# Reshaping a minibinder against an ArsR family regulator

The target is an ArsR family transcriptional regulator from Desulfobotulus.

Target sequence: MEKLLAITKALSDANRLRVLMALTERPHLCACHLTEMLGVTGATVSRHMGLLRQAGLVDARKCGKWTHYTLCTGNLKTDTILSWMQVHMPENEVIRADREFIRNRVPEKMACEEGVCASF

Starting binder sequence: HDEIIEVYPINGNGEPEEFSLSELLRWEVQLAFPEDDGSYLVILEDKEGNFYVVVVSEEIFERIKNR

The two are predicted to dock like this:
Amino acid sequence: MEKLLAITKALSDANRLRVLMALTERPHLCACHLTEMLGVTGATVSRHMGLLRQAGLVDARKCGKWTHYTLCTGNLKTDTILSWMQVHMPENEVIRADREFIRNRVPEKMACEEGVCASF
Amino acid sequence: HDEIIEVYPINGNGEPEEFSLSELLRWEVQLAFPEDDGSYLVILEDKEGNFYVVVVSEEIFERIKNR
């Protein structure tokens, strides 16, 4: 019950949905990219990512002073939900802009190194 | 007197909405996942194309399935 409720809460916010869709575009994003993409504070990003972690949708790793986020994989339920979202949450203007922003700012492959997010 | 079910709009503002079970029975089931405690996570689509996620008991899920 508590895990399912965490998933429902995680999916019910537009900014959290935008984050999940951006993570399908790039496998690693840092908090700085998400702050810029969403136009919100770092504290707000941290709260959103905490809810996504609690739901088992993202992982977080510290990389120096920056936190890096990836999609969790290997759980059938959350993998199925994410796949369903990509089909049924079509690329609208907001998602397209988010993905364009991420493509322009984030290399396709990133090593977790101190200071890497600041150079994006 | 219909049961009131709390549902969460996907892509919403983080706040739940309430609908009667009778209303939910008219909606389309997109996904359903059972849990060990007998509850189900269900994704529903209303007649306007809005998506919602809800956690329901097995009893309520059987009513949804058998409509």

All structures and changes in binding described here are computed by a model that judges predicted interfaces, and none is measured.

## The loop beside target Leu11

The first mutant carries N11G. Binder Asn11 makes a backbone hydrogen bond with target Leu11 and rests against Ala14 and Leu17. With the mutation, the modelled interface improves. Gly11 keeps the hydrogen bond and gives up the packing, so the gain may come from glycine's freedom to adopt backbone angles that strain other residues. This mutant becomes the parent sequence, the basis for further mutations.

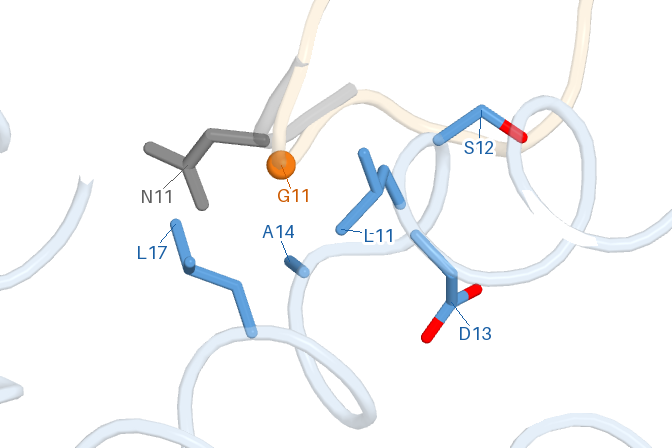
N11G near target Leu11, Ser12, Ala14 and Leu17, with the old side chain gray, the new one orange and target residues blue. Here and below, any dashes link polar atoms that lie close in one sampled model; the text counts only contacts that most of the models share.

## The binder's sheet against the target's helices

In L31Y+V53T+V55I, binder Leu31 starts out against target Thr80, Ile81 and Trp84, Val53 against Thr8, and Val55 against Met1, Leu4 and Leu5. The result is a poorer predicted binder. Thr53 still meets Thr8 and Ile55 now reaches it too, but Tyr31 retains only Thr80. The ring may fit badly where leucine sat, though the three effects cannot be separated.

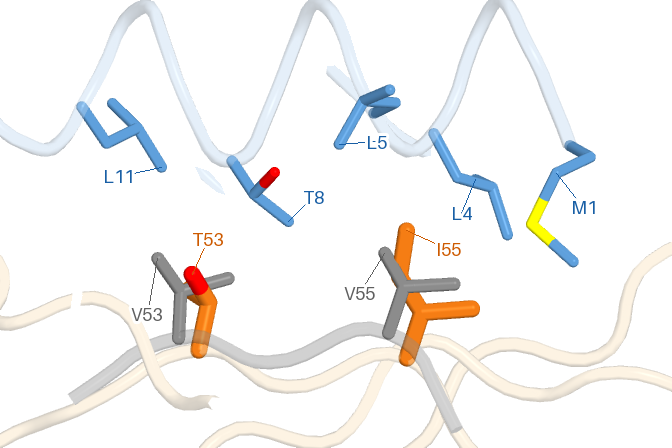
V55I and V53T with target Met1, Leu4, Leu5, Thr8 and Leu11.

Q30G+F51Y changes binder Gln30, which packs against and hydrogen-bonds to target Trp84, and binder Phe51, which touches Trp84, His88 and Met89. The modelled interface deteriorates. Gly30 bonds to Trp84 through its backbone, while Tyr51 trades packing on His88 for a hydrogen bond to that residue's backbone. Neither Gly30 nor binder Ile10 packs on Trp84 in this mutant, which may explain the loss.

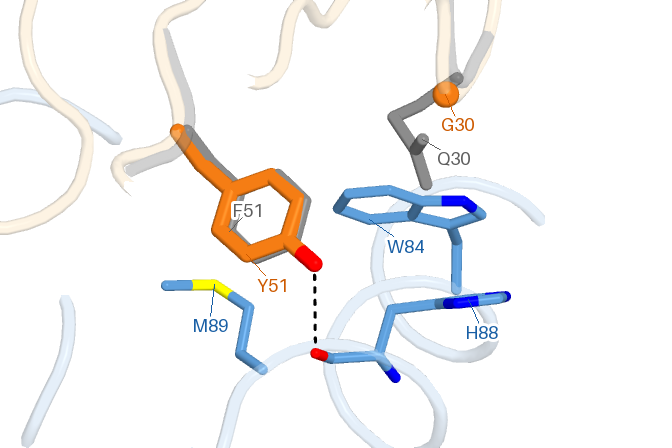
F51Y and Q30G beside target Trp84, His88 and Met89.

Next comes F33L+L41I. Binder Phe33 lies on target Lys77, Thr80 and Ile81, and binder Leu41 on Leu4 and Ile7. Predicted binding holds steady. Both replacements keep those partners, and Ile41 adds Thr8, suggesting some latitude among hydrophobic side chains. Binder Pro34 gains a backbone hydrogen bond to target Lys77 as Gln30 loses its bond to Trp84. The parent sequence stays.

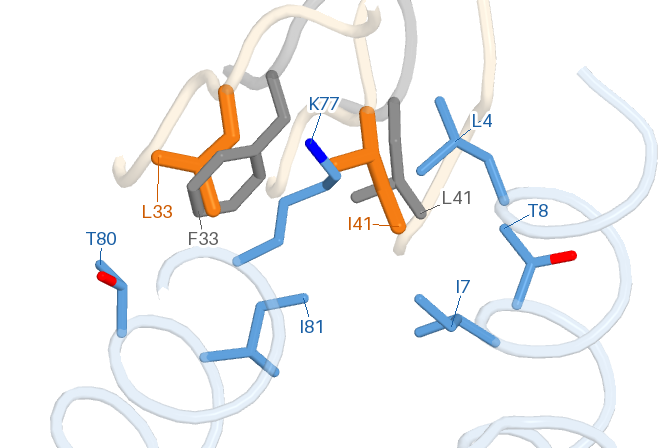
L41I and F33L among target Leu4, Ile7, Thr8, Lys77, Thr80 and Ile81.

L31A shortens the binder leucine that spans target Thr80, Ile81 and Trp84. This mutant is a poorer predicted binder and is set aside. Ala31 only grazes Trp84, probably leaving a hydrophobic hollow unfilled. Together with the tyrosine's lost contacts, this suggests a site that suits leucine's size and shape.

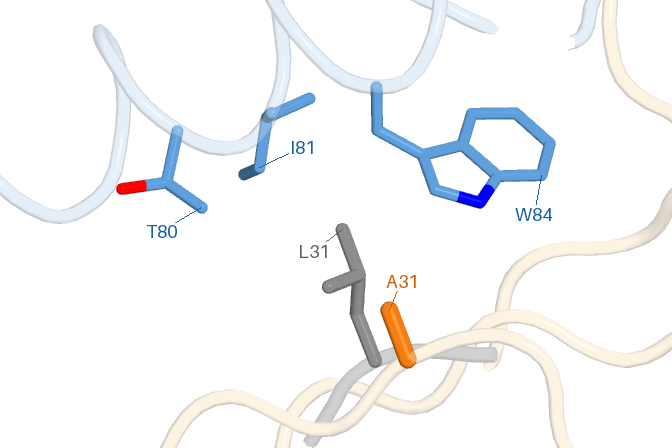
L31A facing target Thr80, Ile81 and Trp84.

F51Y alone adds a hydroxyl to the binder ring lying on target Trp84, His88 and Met89. The modelled interface is essentially unchanged, and the parent sequence keeps Phe51. Tyr51 touches the same residues, so either ring seems to serve. That points to Q30G as the likelier cause of the earlier pair's decline.

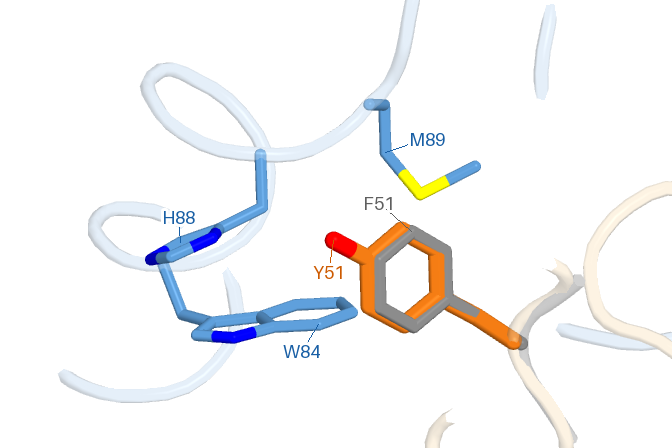
F51Y against target Trp84, His88 and Met89.

## The binder's N-terminus and the surface around target Lys77

E3P replaces a binder loop residue with no lasting target contact. Predicted binding stays level, and the mutation is not kept. Pro3 also lies clear of the target, and a lost backbone hydrogen bond between binder Gly12 and target Ser12 has no evident cost.

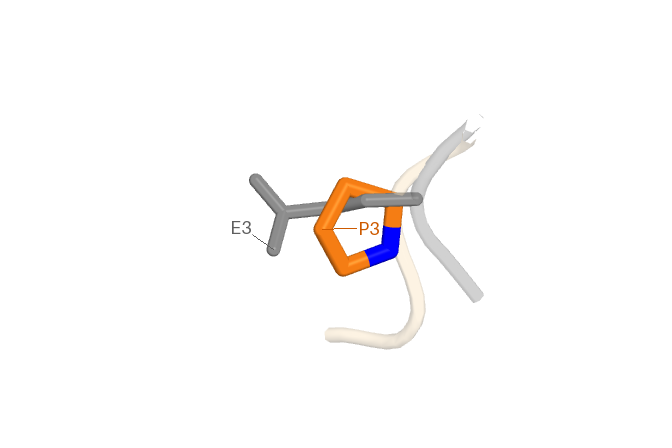
E3P, with no target residue close enough to draw.

F33H puts a polar ring where binder Phe33 covers target Lys77, Thr80 and Ile81. Here the modelled interface deteriorates. His33 holds only Lys77, and binder Leu31 slips off Ile81. New contacts elsewhere, including binder Leu41 on Ile81, do not make up for it. Since leucine was tolerated at position 33, hydrophobic character probably matters more than a ring.

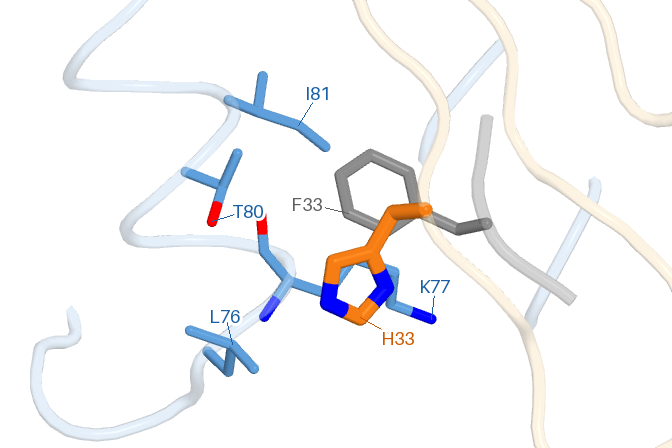
F33H near target Leu76, Lys77, Thr80 and Ile81.

E35D+I43F alters binder Glu35, which touches target Leu4 and forms a salt bridge with Lys77, and binder Ile43, which touches Trp84. The pair gives a better predicted binder and becomes the parent sequence. Asp35 stays on Leu4 but exchanges the salt bridge for a hydrogen bond to the backbone of target Met1. Phe43 reaches Leu11 and Ile81 as well as Trp84. Fuller hydrophobic packing is a plausible reason, although neither mutation is tested alone.

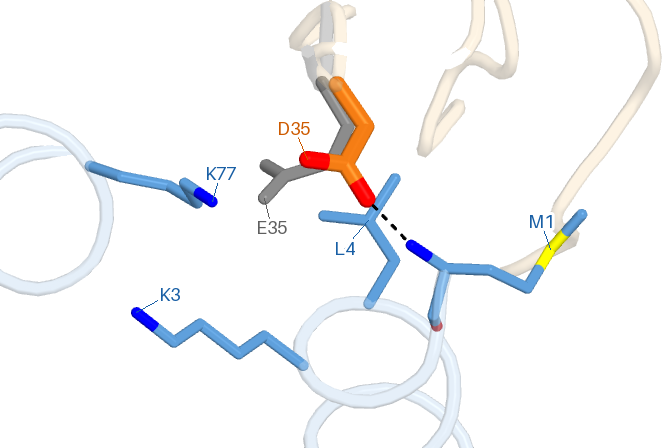
E35D with target Met1, Lys3, Leu4 and Lys77.

## The periphery and the contact loop

D2N+L25K+E59D changes one loop position and two helix positions in the binder, none in steady contact with the target. The modelled interface improves, and all three enter the parent sequence. The new residues make no steady contact either, so contacts do not explain the gain.

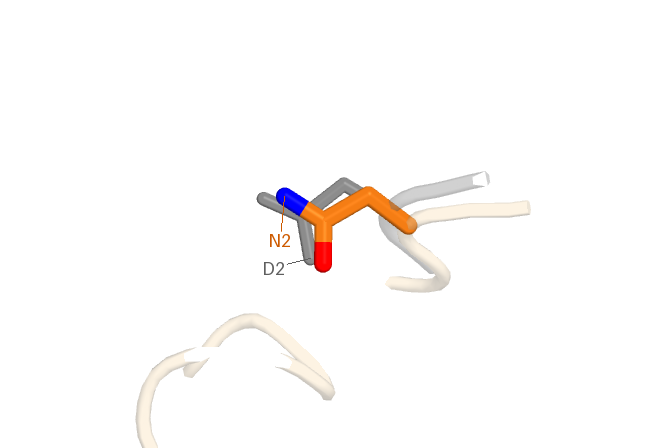
D2N, with no target residue within drawing range.

G11H places a ring at binder Gly11, whose backbone hydrogen-bonds to target Leu11. The mutant is a far poorer predicted binder, so glycine stays. His11 leans on target Leu17 but loses the hydrogen bond, and binder Tyr8 leaves target Thr8. As with asparagine, a side chain here may hinder the loop's preferred shape.

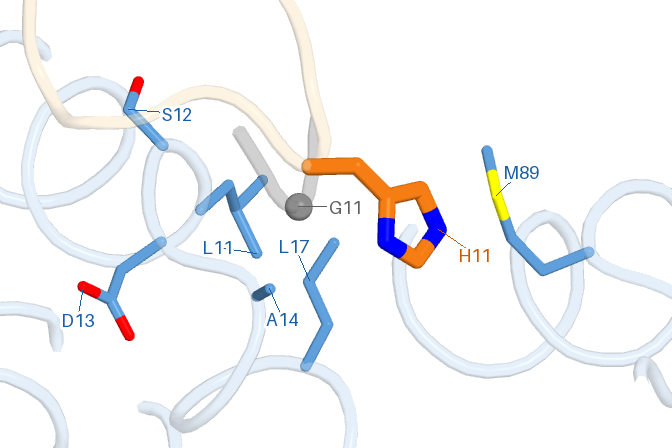
G11H beside target Leu11, Ser12, Ala14, Leu17 and Met89.

In P9L+E45R, binder Pro9 only brushes target Leu11 and Ser12, while binder Glu45 has no persistent partner on the target. The modelled interface neither gains nor loses. Leu9 and Arg45 remain just as marginal, which probably explains why, and neither is retained.

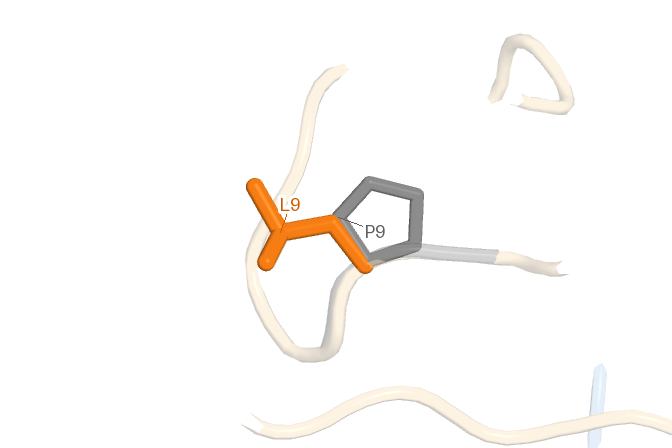
P9L, with no target residue near enough to show.

E45R on its own reverses the charge at that same non-contacting binder position. Predicted binding is again unchanged, and Glu45 stays. Arg45 finds no steady partner, so charge here seems unimportant.

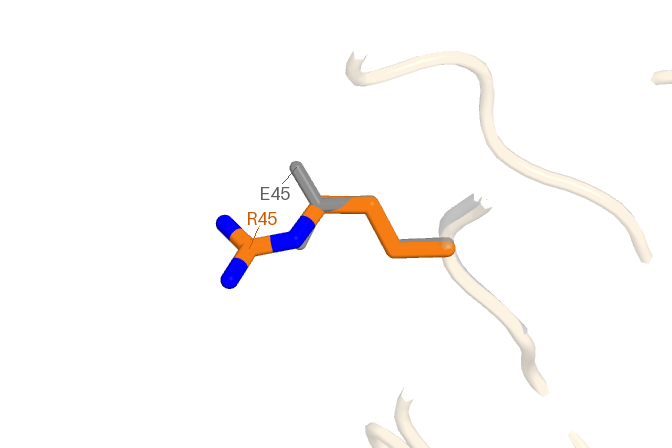
E45R, with no target residue close enough to appear.

## Strand and loop positions around the interface

P9L+F33L changes binder Pro9, at the fringe of target Leu11 and Ser12, and binder Phe33, on Lys77, Thr80 and Ile81. The mutant matches the parent sequence as a predicted binder and is not adopted. Leu9 remains peripheral, and Leu33 lets go of Thr80. New packing of binder Ile10 on target Leu17 and Met89, plus Pro34's backbone bond to Lys77, may compensate.

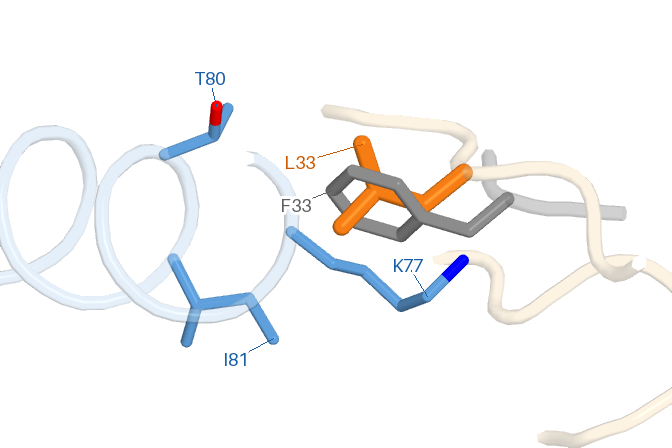
F33L against target Lys77, Thr80 and Ile81.

G11N+F33L+Y40W affects binder Gly11, bonded to target Leu11, Phe33, on Lys77, Thr80 and Ile81, and Tyr40, which skims Leu4. The modelled interface deteriorates sharply. Asn11 keeps the backbone bond and regains Ala14 and Leu17, Leu33 loses Thr80, and Trp40 still only skims Leu4. Asparagine is the main suspect, since it trailed glycine before and F33L was tolerated twice, but Y40W may contribute. The parent sequence stands.

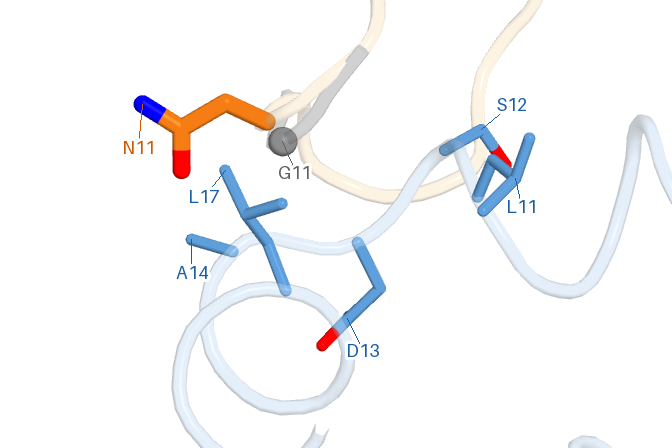
G11N near target Leu11, Ser12, Asp13, Ala14 and Leu17.

R67K swaps the binder's C-terminal arginine, which has no stable target contact. The modelled interface is about the same, so Arg67 remains. Lys67 preserves the charge and likewise stays off the target.

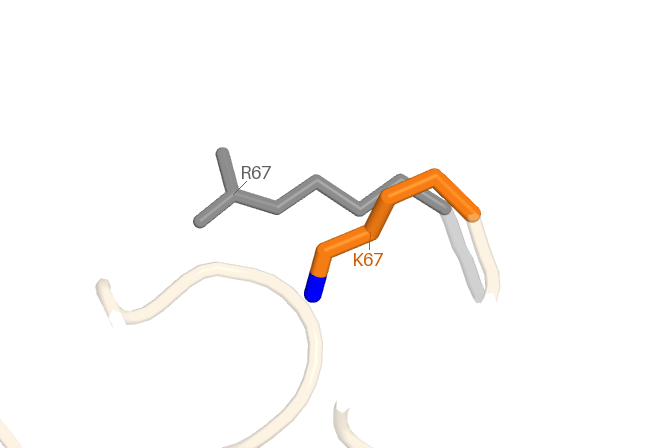
R67K, with no target residue near enough to draw.

V54T replaces binder Val54, which scarcely touches target Thr8. Predicted binding does not shift, and valine is kept. Threonine has a similar branched shape and makes the same faint contact, so the target probably senses little difference.

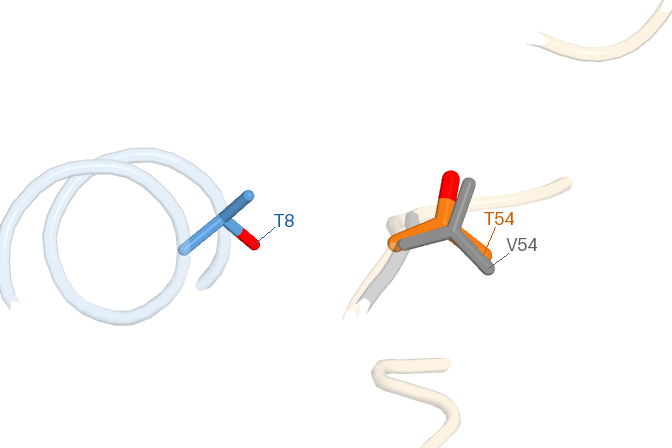
V54T beside target Thr8.

## What the target favors

The best design carries D2N+N11G+L25K+E35D+I43F+E59D. It is a far better predicted binder than the starting design, and its interface is modelled with confidence.

Final binder sequence: HNEIIEVYPIGGNGEPEEFSLSELKRWEVQLAFPDDDGSYLVFLEDKEGNFYVVVVSEDIFERIKNR

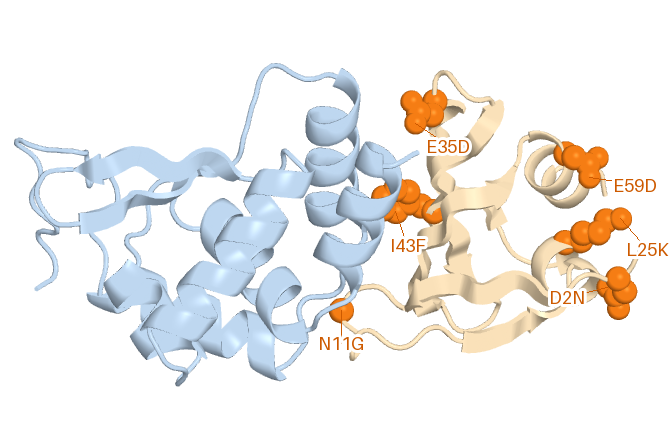
The final complex, with the target pale blue, the binder pale orange and side chains that differ from the start as orange spheres.

The predictions favor a hydrophobic sheet face paired with a loop that binds through its backbone. On the sheet, binder Leu31, Phe33, Phe43 and Phe51 cover the target surface from Lys77 through Ile81 and Trp84 to Met89, with Gln30 also resting on Trp84. Position 31 prefers leucine, position 33 accepts phenylalanine or leucine, and position 51 takes phenylalanine or tyrosine. Phe43 and Asp35 are favored as a pair, even without the salt bridge to target Lys77.

Binder Leu41, Val53, Val55 and Tyr8 cover target Leu4, Leu5, Ile7, Thr8 and Ser12. In the loop, binder Gly11, Gly12 and Gly14 hydrogen-bond to the backbone of target Leu11, Ala14 and Ser12, respectively.

The predictions argue against asparagine or histidine at binder position 11, alanine at 31 and histidine at 33, and less certainly against tyrosine at 31 and glycine at 30. Most peripheral mutations leave predicted binding unchanged, although D2N+L25K+E59D shows that residues away from the contacts can still shift it.